# Mutating a helical minibinder against a DUF7674 protein

The surface covered by the binder in this study was a largely helical region in the C-terminal part of a DUF7674 domain-containing protein from Chryseobacterium. Aromatic and aliphatic side chains lay there among charged and polar ones, offering both nonpolar packing and hydrogen bonding.

Target sequence: MNYVQAVQEIAKAAPEIHSELRKCSTQNAYELIRIFMVQIRKVAGENEPNLLLSYLKKMNKIYKNGDTTIRNALEHTFIYSLDNVATFCNEECKKVIFNTISLDLRQIYSRQIYTSGM

Starting minibinder, 91 residues: SKEKRRFKRNVRRLRRYVRRATFSAFFGKDKKAKKALKRAIKILEKLSGKVDPKALEELKKAAKENKKEALQKAIKIAFLLVQKLEELAAQ

Predicted complex (target, then binder):
């Protein structure tokens, strides 16, 4: 899954951010993932667990099928900030976040919080 | 400068401990979460000249209580302090 395919996947899950996706710089995976993360933070803060679940499943798919650039953007933008999203939402959305992220993403998260030098 | 590099390193360590507290608390490991918060508080005390003293005192108070709600409050305060310190570090 390259940048263009990742844009298409995000647009399918979150059609309401289509205009923000169109403003994204060509081939800027970090900006792309940041835009989607802003929407994830919004629905978590609005206590919308069903939308949050669907967005997190999309992130799992993008990471699993993403190229190196997409996967790096997810690790350094989305996973790196995941606790911040979880801290400021209700208990139901916290459960959705930590129970929905894939094993791959959870392993990256664990590496980030327990490994020094990063 | 050496001082700026040390400041950035301490903010990174602080964020790591706050993230450990969040993860541990969610999975019911409250003792591990409190241990991580104690380490975060020690770093915040080293950075006290750049930290809101009322927020740090609220964090210390919440971290001492043995209630889930207090633990969650402490983690929220700690993240807000990390966010402000990261802004200063980025300048």
């Amino acid at each position: 899954m390259n940048y263009v395919q990742a844009v298409q996947e995000i647009a399918k899950a979150a059609p309401e951010i289509h205009s923000e996706l169109r403003k994204c710089s060509t081939q800027n995976a970090y900006e792309l993932i940041r835009i989607f993360m802003v929407q994830i933070r919004k629905v978590a803060g609005e206590n919308e667990p069903n939308l949050l679940l669907s967005y997190l499943k999309k992130m799992n798919k993008i990471y699993k099928n993403g190229d190196t650039t997409i996967r790096n953007a997810l690790e350094h933008t989305f996973i790196y900030s995941l606790d911040n999203v979880a801290t400021f939402c209700n208990e139901e959305c916290k459960k959705v976040i930590f129970n929905t992220i894939s094993l791959d993403l959870r392993q990256i998260y664990s590496r980030q919080i327990y490994t020094s030098g990063m | 400068s050496k001082e700026k590099r040390r400041f950035k390193r301490n903010v990174r360590r602080l964020r790591r401990y706050v993230r450990r507290a969040t993860f541990s608390a969610f999975f019911g490991k409250d003792k591990k979460a409190k241990k991580a918060l104690k380490r975060a508080i020690k770093i915040l005390e080293k950075l006290s000249g750049k930290v809101d003293p009322k927020a740090l005192e609220e964090l210390k108070k919440a971290a001492k209580e043995n209630k889930k709600e207090a633990l969650q409050k402490a983690i929220k305060i700690a993240f807000l302090l990390v966010q402000k310190l990261e802004e200063l570090a980025a300048q």

All structures and outcomes below were computational predictions, and none came from an experiment. Each mutant carried a mutation in the binder and was compared with the reference, the best design up to that point. The reference was initially the starting design, which could not be placed reliably on the target.

## R19M

R19M, in the binder's first helix, was expected to reduce affinity. Methionine kept much of arginine's length but removed its charge and hydrogen-bond donors. Neither design had a dependable placement, so the loss could not be traced to a contact.

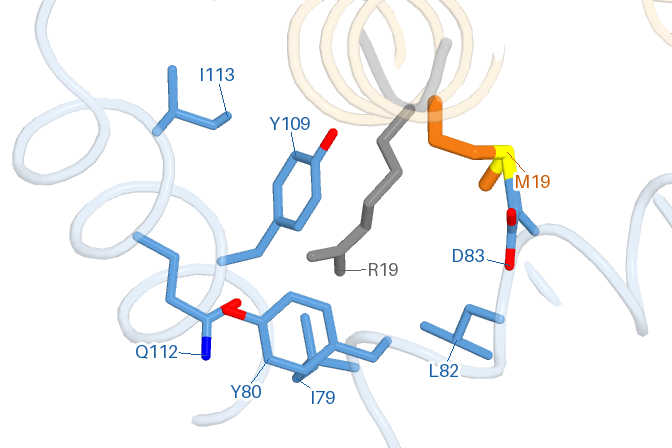
Binder mutation R19M near target I79, Y80, D83, Y109, Q112 and I113, with the old side chain gray, the new one orange and target residues blue. Throughout, dashed lines are the polar contacts of just the one model drawn; a bond that most other predictions lack is treated as absent in the text.

## R19Y

With R19Y, predicted affinity again fell below that of the starting design. Tyrosine offered a ring and a hydroxyl in place of a flexible, charged chain. The binder's position remained uncertain, leaving no trustworthy contacts to compare.

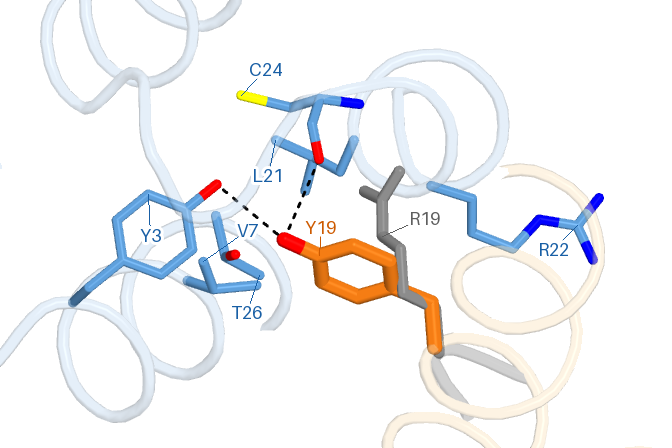
R19Y near target Y3, V7, L21, R22, C24 and T26, with the old binder superimposed on the new pose.

## K76L

K76L, in the binder's fourth helix, was expected to weaken binding. Leucine suits a helix, but it is shorter than lysine and uncharged. With the complex poorly defined before and after, the cause stayed open.

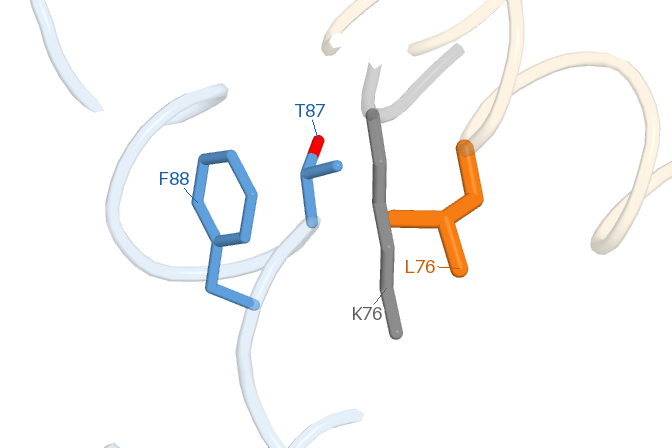
K76L beside target T87 and F88.

## R15E

A reduction in affinity was predicted for R15E. This first-helix mutation reversed the charge and shortened the side chain, and the binder still found no settled position from which to judge either effect.

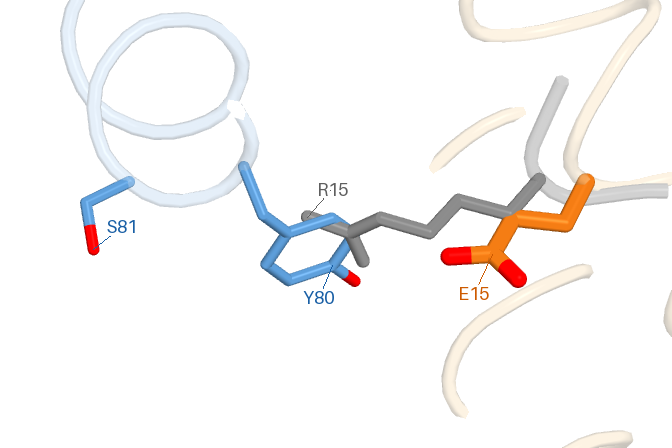
R15E beside target Y80 and S81.

## R19E

R19E was also expected to reduce affinity. The mutant had no reliable placement, so charge repulsion could not be established. Since neutral replacements had lost ground too, the removal of arginine may have mattered more than the arrival of an acid.

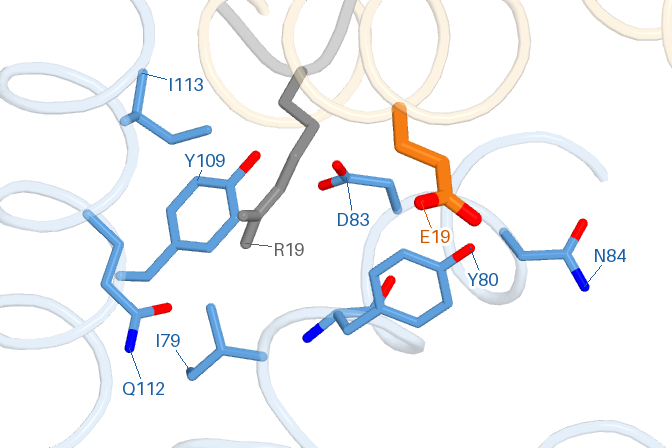
R19E near target I79, Y80, D83, N84, Y109, Q112 and I113.

## R19P

For R19P, the prediction was weaker binding. Proline lacks the backbone NH that a helix needs and may have distorted the first helix, besides removing arginine's reach and charge. The models were too uncertain to confirm this.

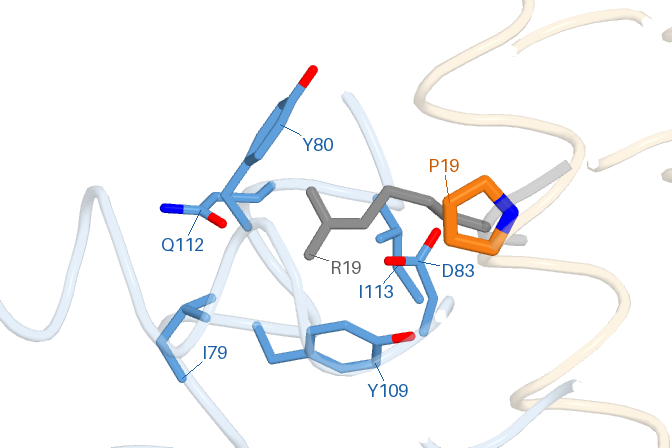
R19P near target I79, Y80, D83, Y109, Q112 and I113.

## T22I

T22I lowered the expected affinity. It preserved the branched shape of this first-helix residue while replacing its hydroxyl with a larger hydrocarbon group. The complex stayed ill-defined, and no contact accounted for the result.

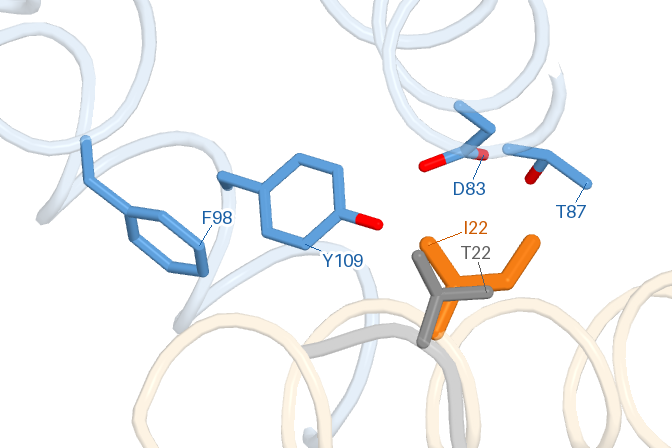
T22I near target D83, T87, F98 and Y109.

## F23I

Affinity was expected to drop with F23I, one residue further along. Both side chains are hydrophobic, which suggested that the size or flatness of the ring mattered, although neither design was positioned well enough to show how.

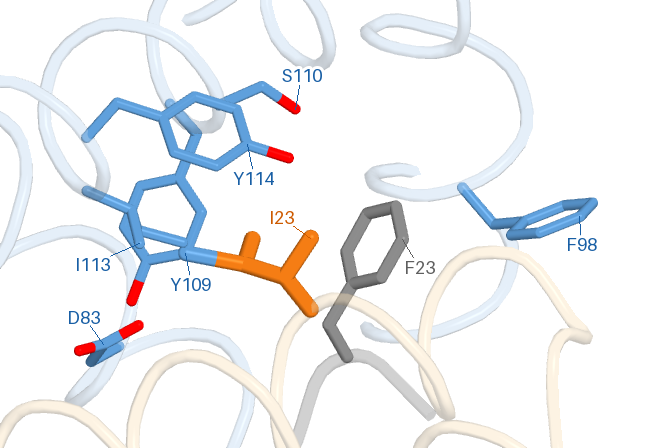
F23I near target D83, F98, Y109, I113 and Y114.

## R19N

R19N was predicted to bind less tightly than the starting design. Asparagine can form hydrogen bonds, but it is short and neutral. The placement was again unresolved, yet a pattern had formed: nonpolar, aromatic, acidic and neutral polar residues had all fallen short of arginine here.

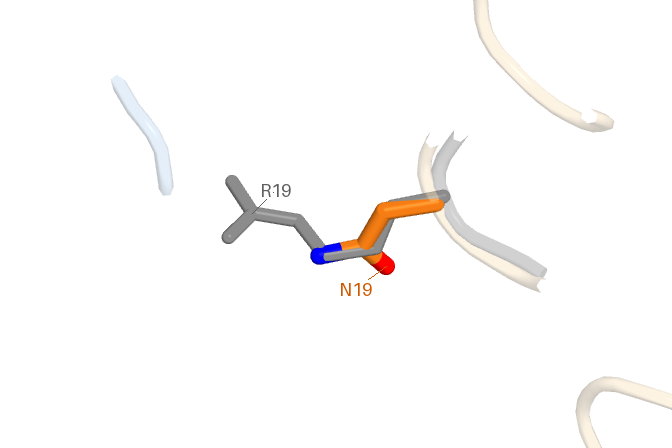
R19N with the old binder superimposed on the new pose and no target residue near enough to draw.

## R12Q

R12Q was expected to leave affinity essentially unchanged. Removing this first-helix charge did not define the complex any better, and it suggested that not every arginine on the helix mattered equally. The starting design remained the reference.

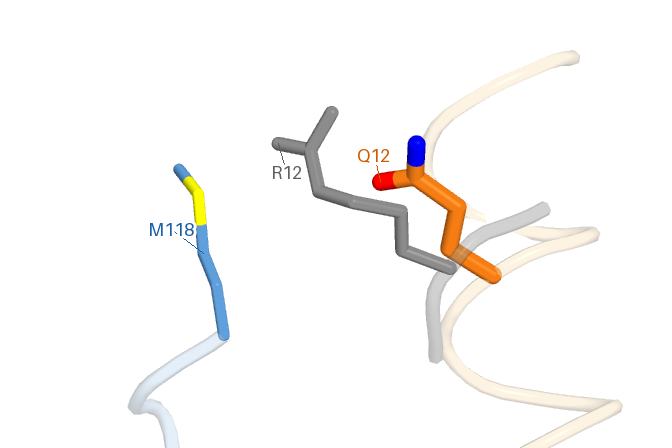
R12Q near target M118.

## F27N

F27N, in the binder's first helix, was expected to enhance affinity greatly, and the mutant became the reference. The binder now took up a well-defined position on the target. N27 itself made no persistent contact with the target, so its contacts did not explain the gain. One possibility was that the bulky phenylalanine had hindered the seating of its neighbours or favored competing arrangements, and that a small polar residue relieved this.

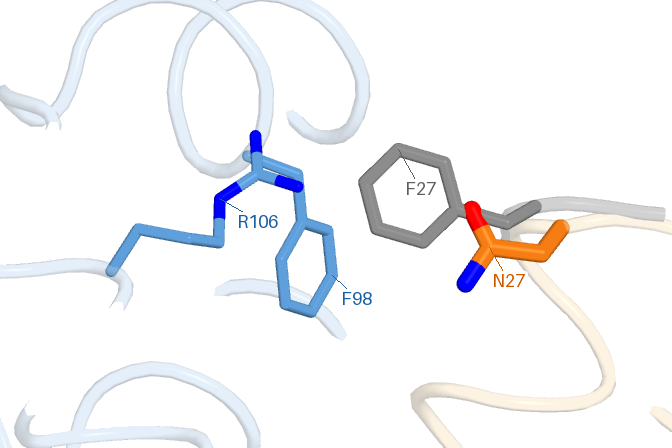
F27N near target F98 and R106.

## F26E

Added to the F27N reference, F26E was expected to reduce affinity sharply. The binder's F26, in the first helix, had rested against target K94, K95 and F98. With glutamate there, the binder no longer had a reliable placement.

An acid might seem a natural partner for lysines, but lysine also has a long hydrocarbon stem. The ring probably used those stems and the target's F98 as a nonpolar seat, which a carboxylate would fill poorly. Adjacent phenylalanines in the binder had thus responded very differently to polar replacements.

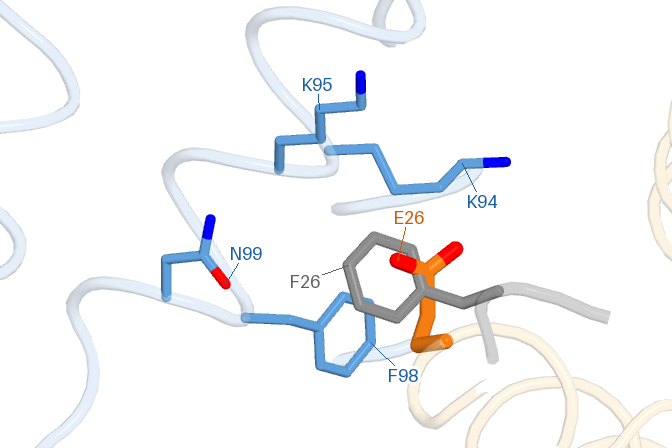
F26E near target K94, K95, F98 and N99.

## F79T

A large loss of affinity was predicted for F79T, in the fourth helix. The binder's F79 had lain across target D83, N84, T87 and F88, whereas threonine reached only F88. The short side chain probably left the rest of this patch uncovered, and its branching near the backbone may also have suited the helix less well.

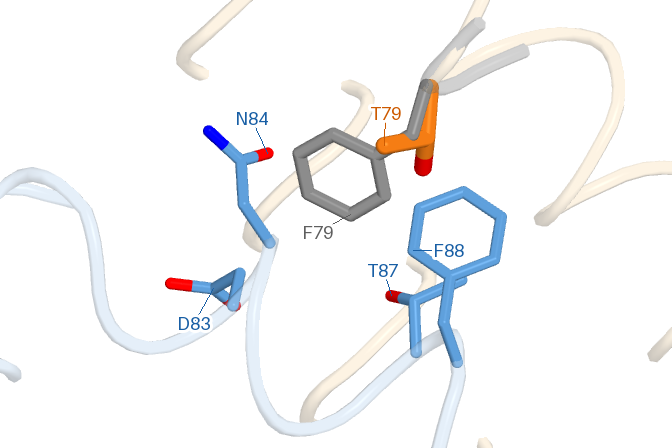
F79T near target D83, N84, T87 and F88.

## K76S

K76S was expected to reduce affinity relative to the F27N reference. The binder's K76 had touched target T87 and F88, and serine retained only the contact with F88. A hydrogen bond from the binder's Q72 to target K94 disappeared as well, suggesting an effect beyond the mutated site. Because leucine had also done worse, albeit in the starting design, lysine's reach, its charge or both seemed useful.

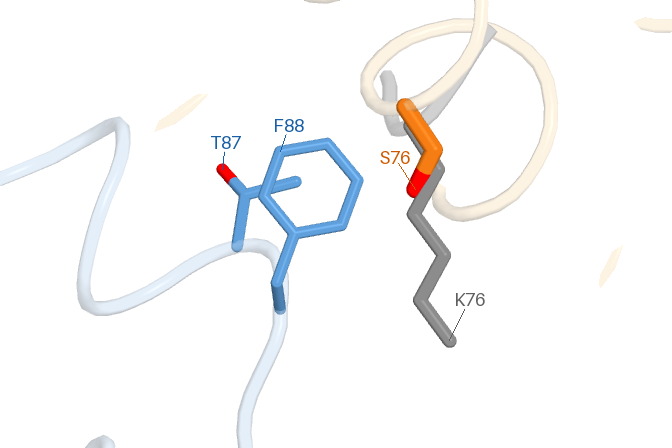
K76S beside target T87 and F88.

## R15Y

R15Y was expected to enhance affinity, and it joined F27N in the reference. The binder's R15 had lain against target Y80 and formed a hydrogen bond to its backbone. Tyrosine preserved both interactions.

As the partner was unchanged, the contacts alone did not explain the gain. A rigid ring may have fitted against Y80 better than a flexible chain, while the hydroxyl still offered a donor. That reading also fitted the earlier result with glutamate, which has no ring and normally cannot donate a hydrogen bond from its side chain.

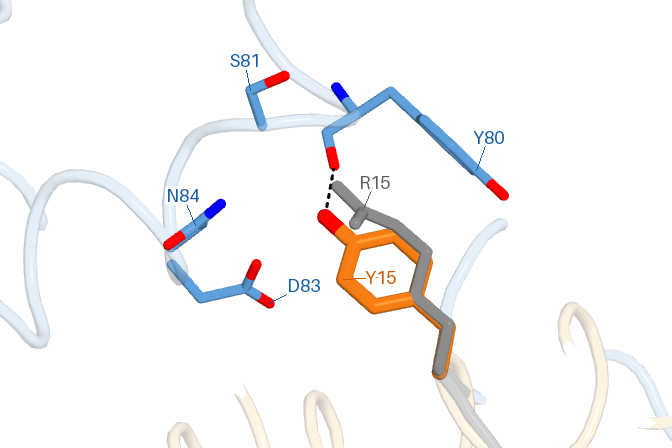
R15Y near target Y80, S81, D83 and N84.

## K4R

No appreciable change in affinity was predicted for K4R, and it was not carried forward. Near the start of the binder's first helix, neither lysine nor arginine made lasting contact with the target. Exchanging one positive residue for another there had little to act on.

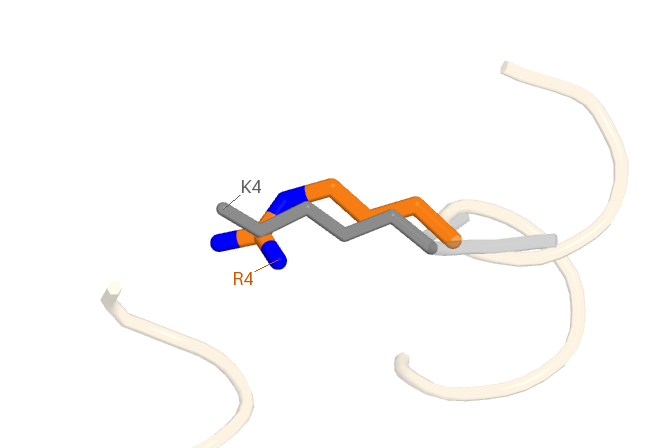
K4R, with no target residue near enough to draw.

## R20K

R20K lowered the predicted affinity, and the reference kept its arginine. The binder's R20, in the first helix, had lain against target I113 and Y114 and formed a hydrogen bond to the backbone of I113. Lysine kept the packing but lost the hydrogen bond. With the charge conserved, the likely difference was the reach and geometry of arginine's guanidinium group. Even a conservative exchange can matter where a side chain makes a directional interaction.

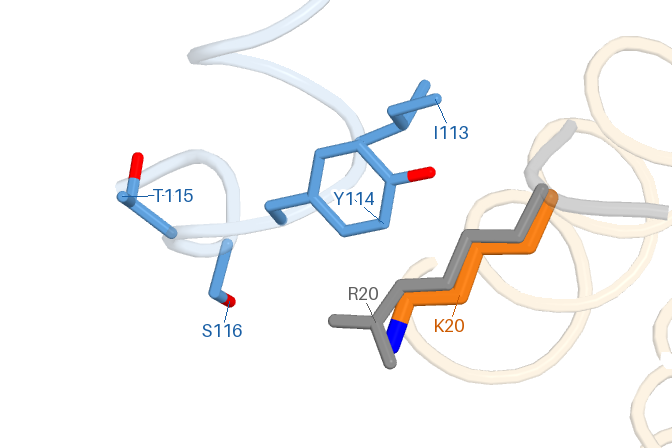
R20K near target I113, Y114, T115 and S116.

## F79M

F79M was expected to enhance affinity, and it entered the reference alongside F27N and R15Y. Methionine touched target D83, N84, T87 and F88, just as the binder's phenylalanine had, so no new partner explained the gain. Its flexible chain may have followed this partly polar surface more closely than a rigid ring. Read together with F79T, the result suggested that the position needed enough length to span the patch but did not need to be aromatic.

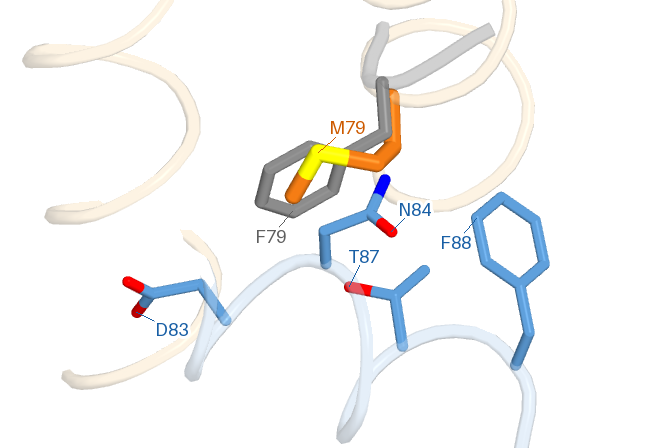
F79M near target D83, N84, T87 and F88.

## Q83F

With Q83F, in the fourth helix, affinity was expected to fall steeply, and the mutation was not kept. The binder's Q83 had rested against target F88, but the mutant could no longer be placed with confidence. Although pairing aromatic rings can be favorable, the new ring may have crowded a site already occupied by neighbouring binder residues, or offered a competing way to dock. The uncertain model could not distinguish these explanations.

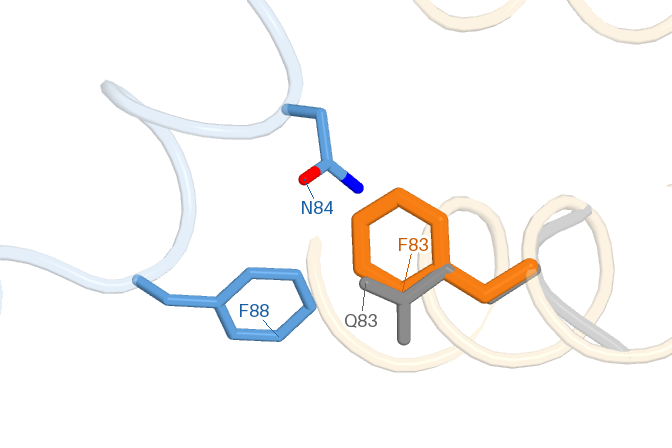
Q83F near target N84 and F88, with the mutant superimposed on the earlier design's pose.

## The resulting design

The best design was F27N+R15Y+F79M. It had a well-defined modelled interface and was expected to bind far more tightly than the starting design.

Final sequence: SKEKRRFKRNVRRLYRYVRRATFSAFNGKDKKAKKALKRAIKILEKLSGKVDPKALEELKKAAKENKKEALQKAIKIAMLLVQKLEELAAQ

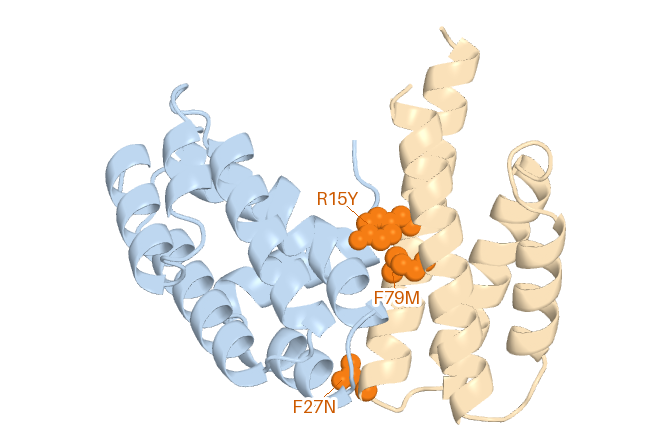
The whole final complex, with the target pale blue, the binder pale orange and the side chains that differ from the start as orange spheres.

## What the predictions favored on this surface

On the binder's first helix, the predictions favored long or aromatic hydrogen-bond donors. In the final model, R19 formed a salt bridge with target D83 and hydrogen bonds to target Q112 and the backbone of I79, while lying against target Y80, D83, Y109 and I113. That combination plausibly explained why every replacement fared worse, although all were tested before the binder had a settled position. Arginine was also preferred at binder position 20, for the backbone of target I113, and tyrosine at position 15, against target Y80.

Further along that helix, aromatic rings were favored at binder positions 23 and 26. F23 met target F98, Y109 and I113, and F26 met target K94, K95 and F98. The binder's T22, against target D83, was preferred to isoleucine. Position 27 did much better with small, polar asparagine than with phenylalanine, despite making no steady contact.

The fourth helix gathered around target F88. Here the predictions favored flexible side chains with reach: lysine at binder position 76, methionine at 79 and glutamine at 83. The binder's L80 also touched F88, and its R16 touched target I113, but neither was varied.

The changes to avoid, on these predictions, were replacing the binder's R19 or R20, removing the rings at 23 or 26, putting an acid at 15, shortening 76 or 79 to a small polar residue, and placing phenylalanine at 27 or 83. The mutations tried at positions 4 and 12 made little difference.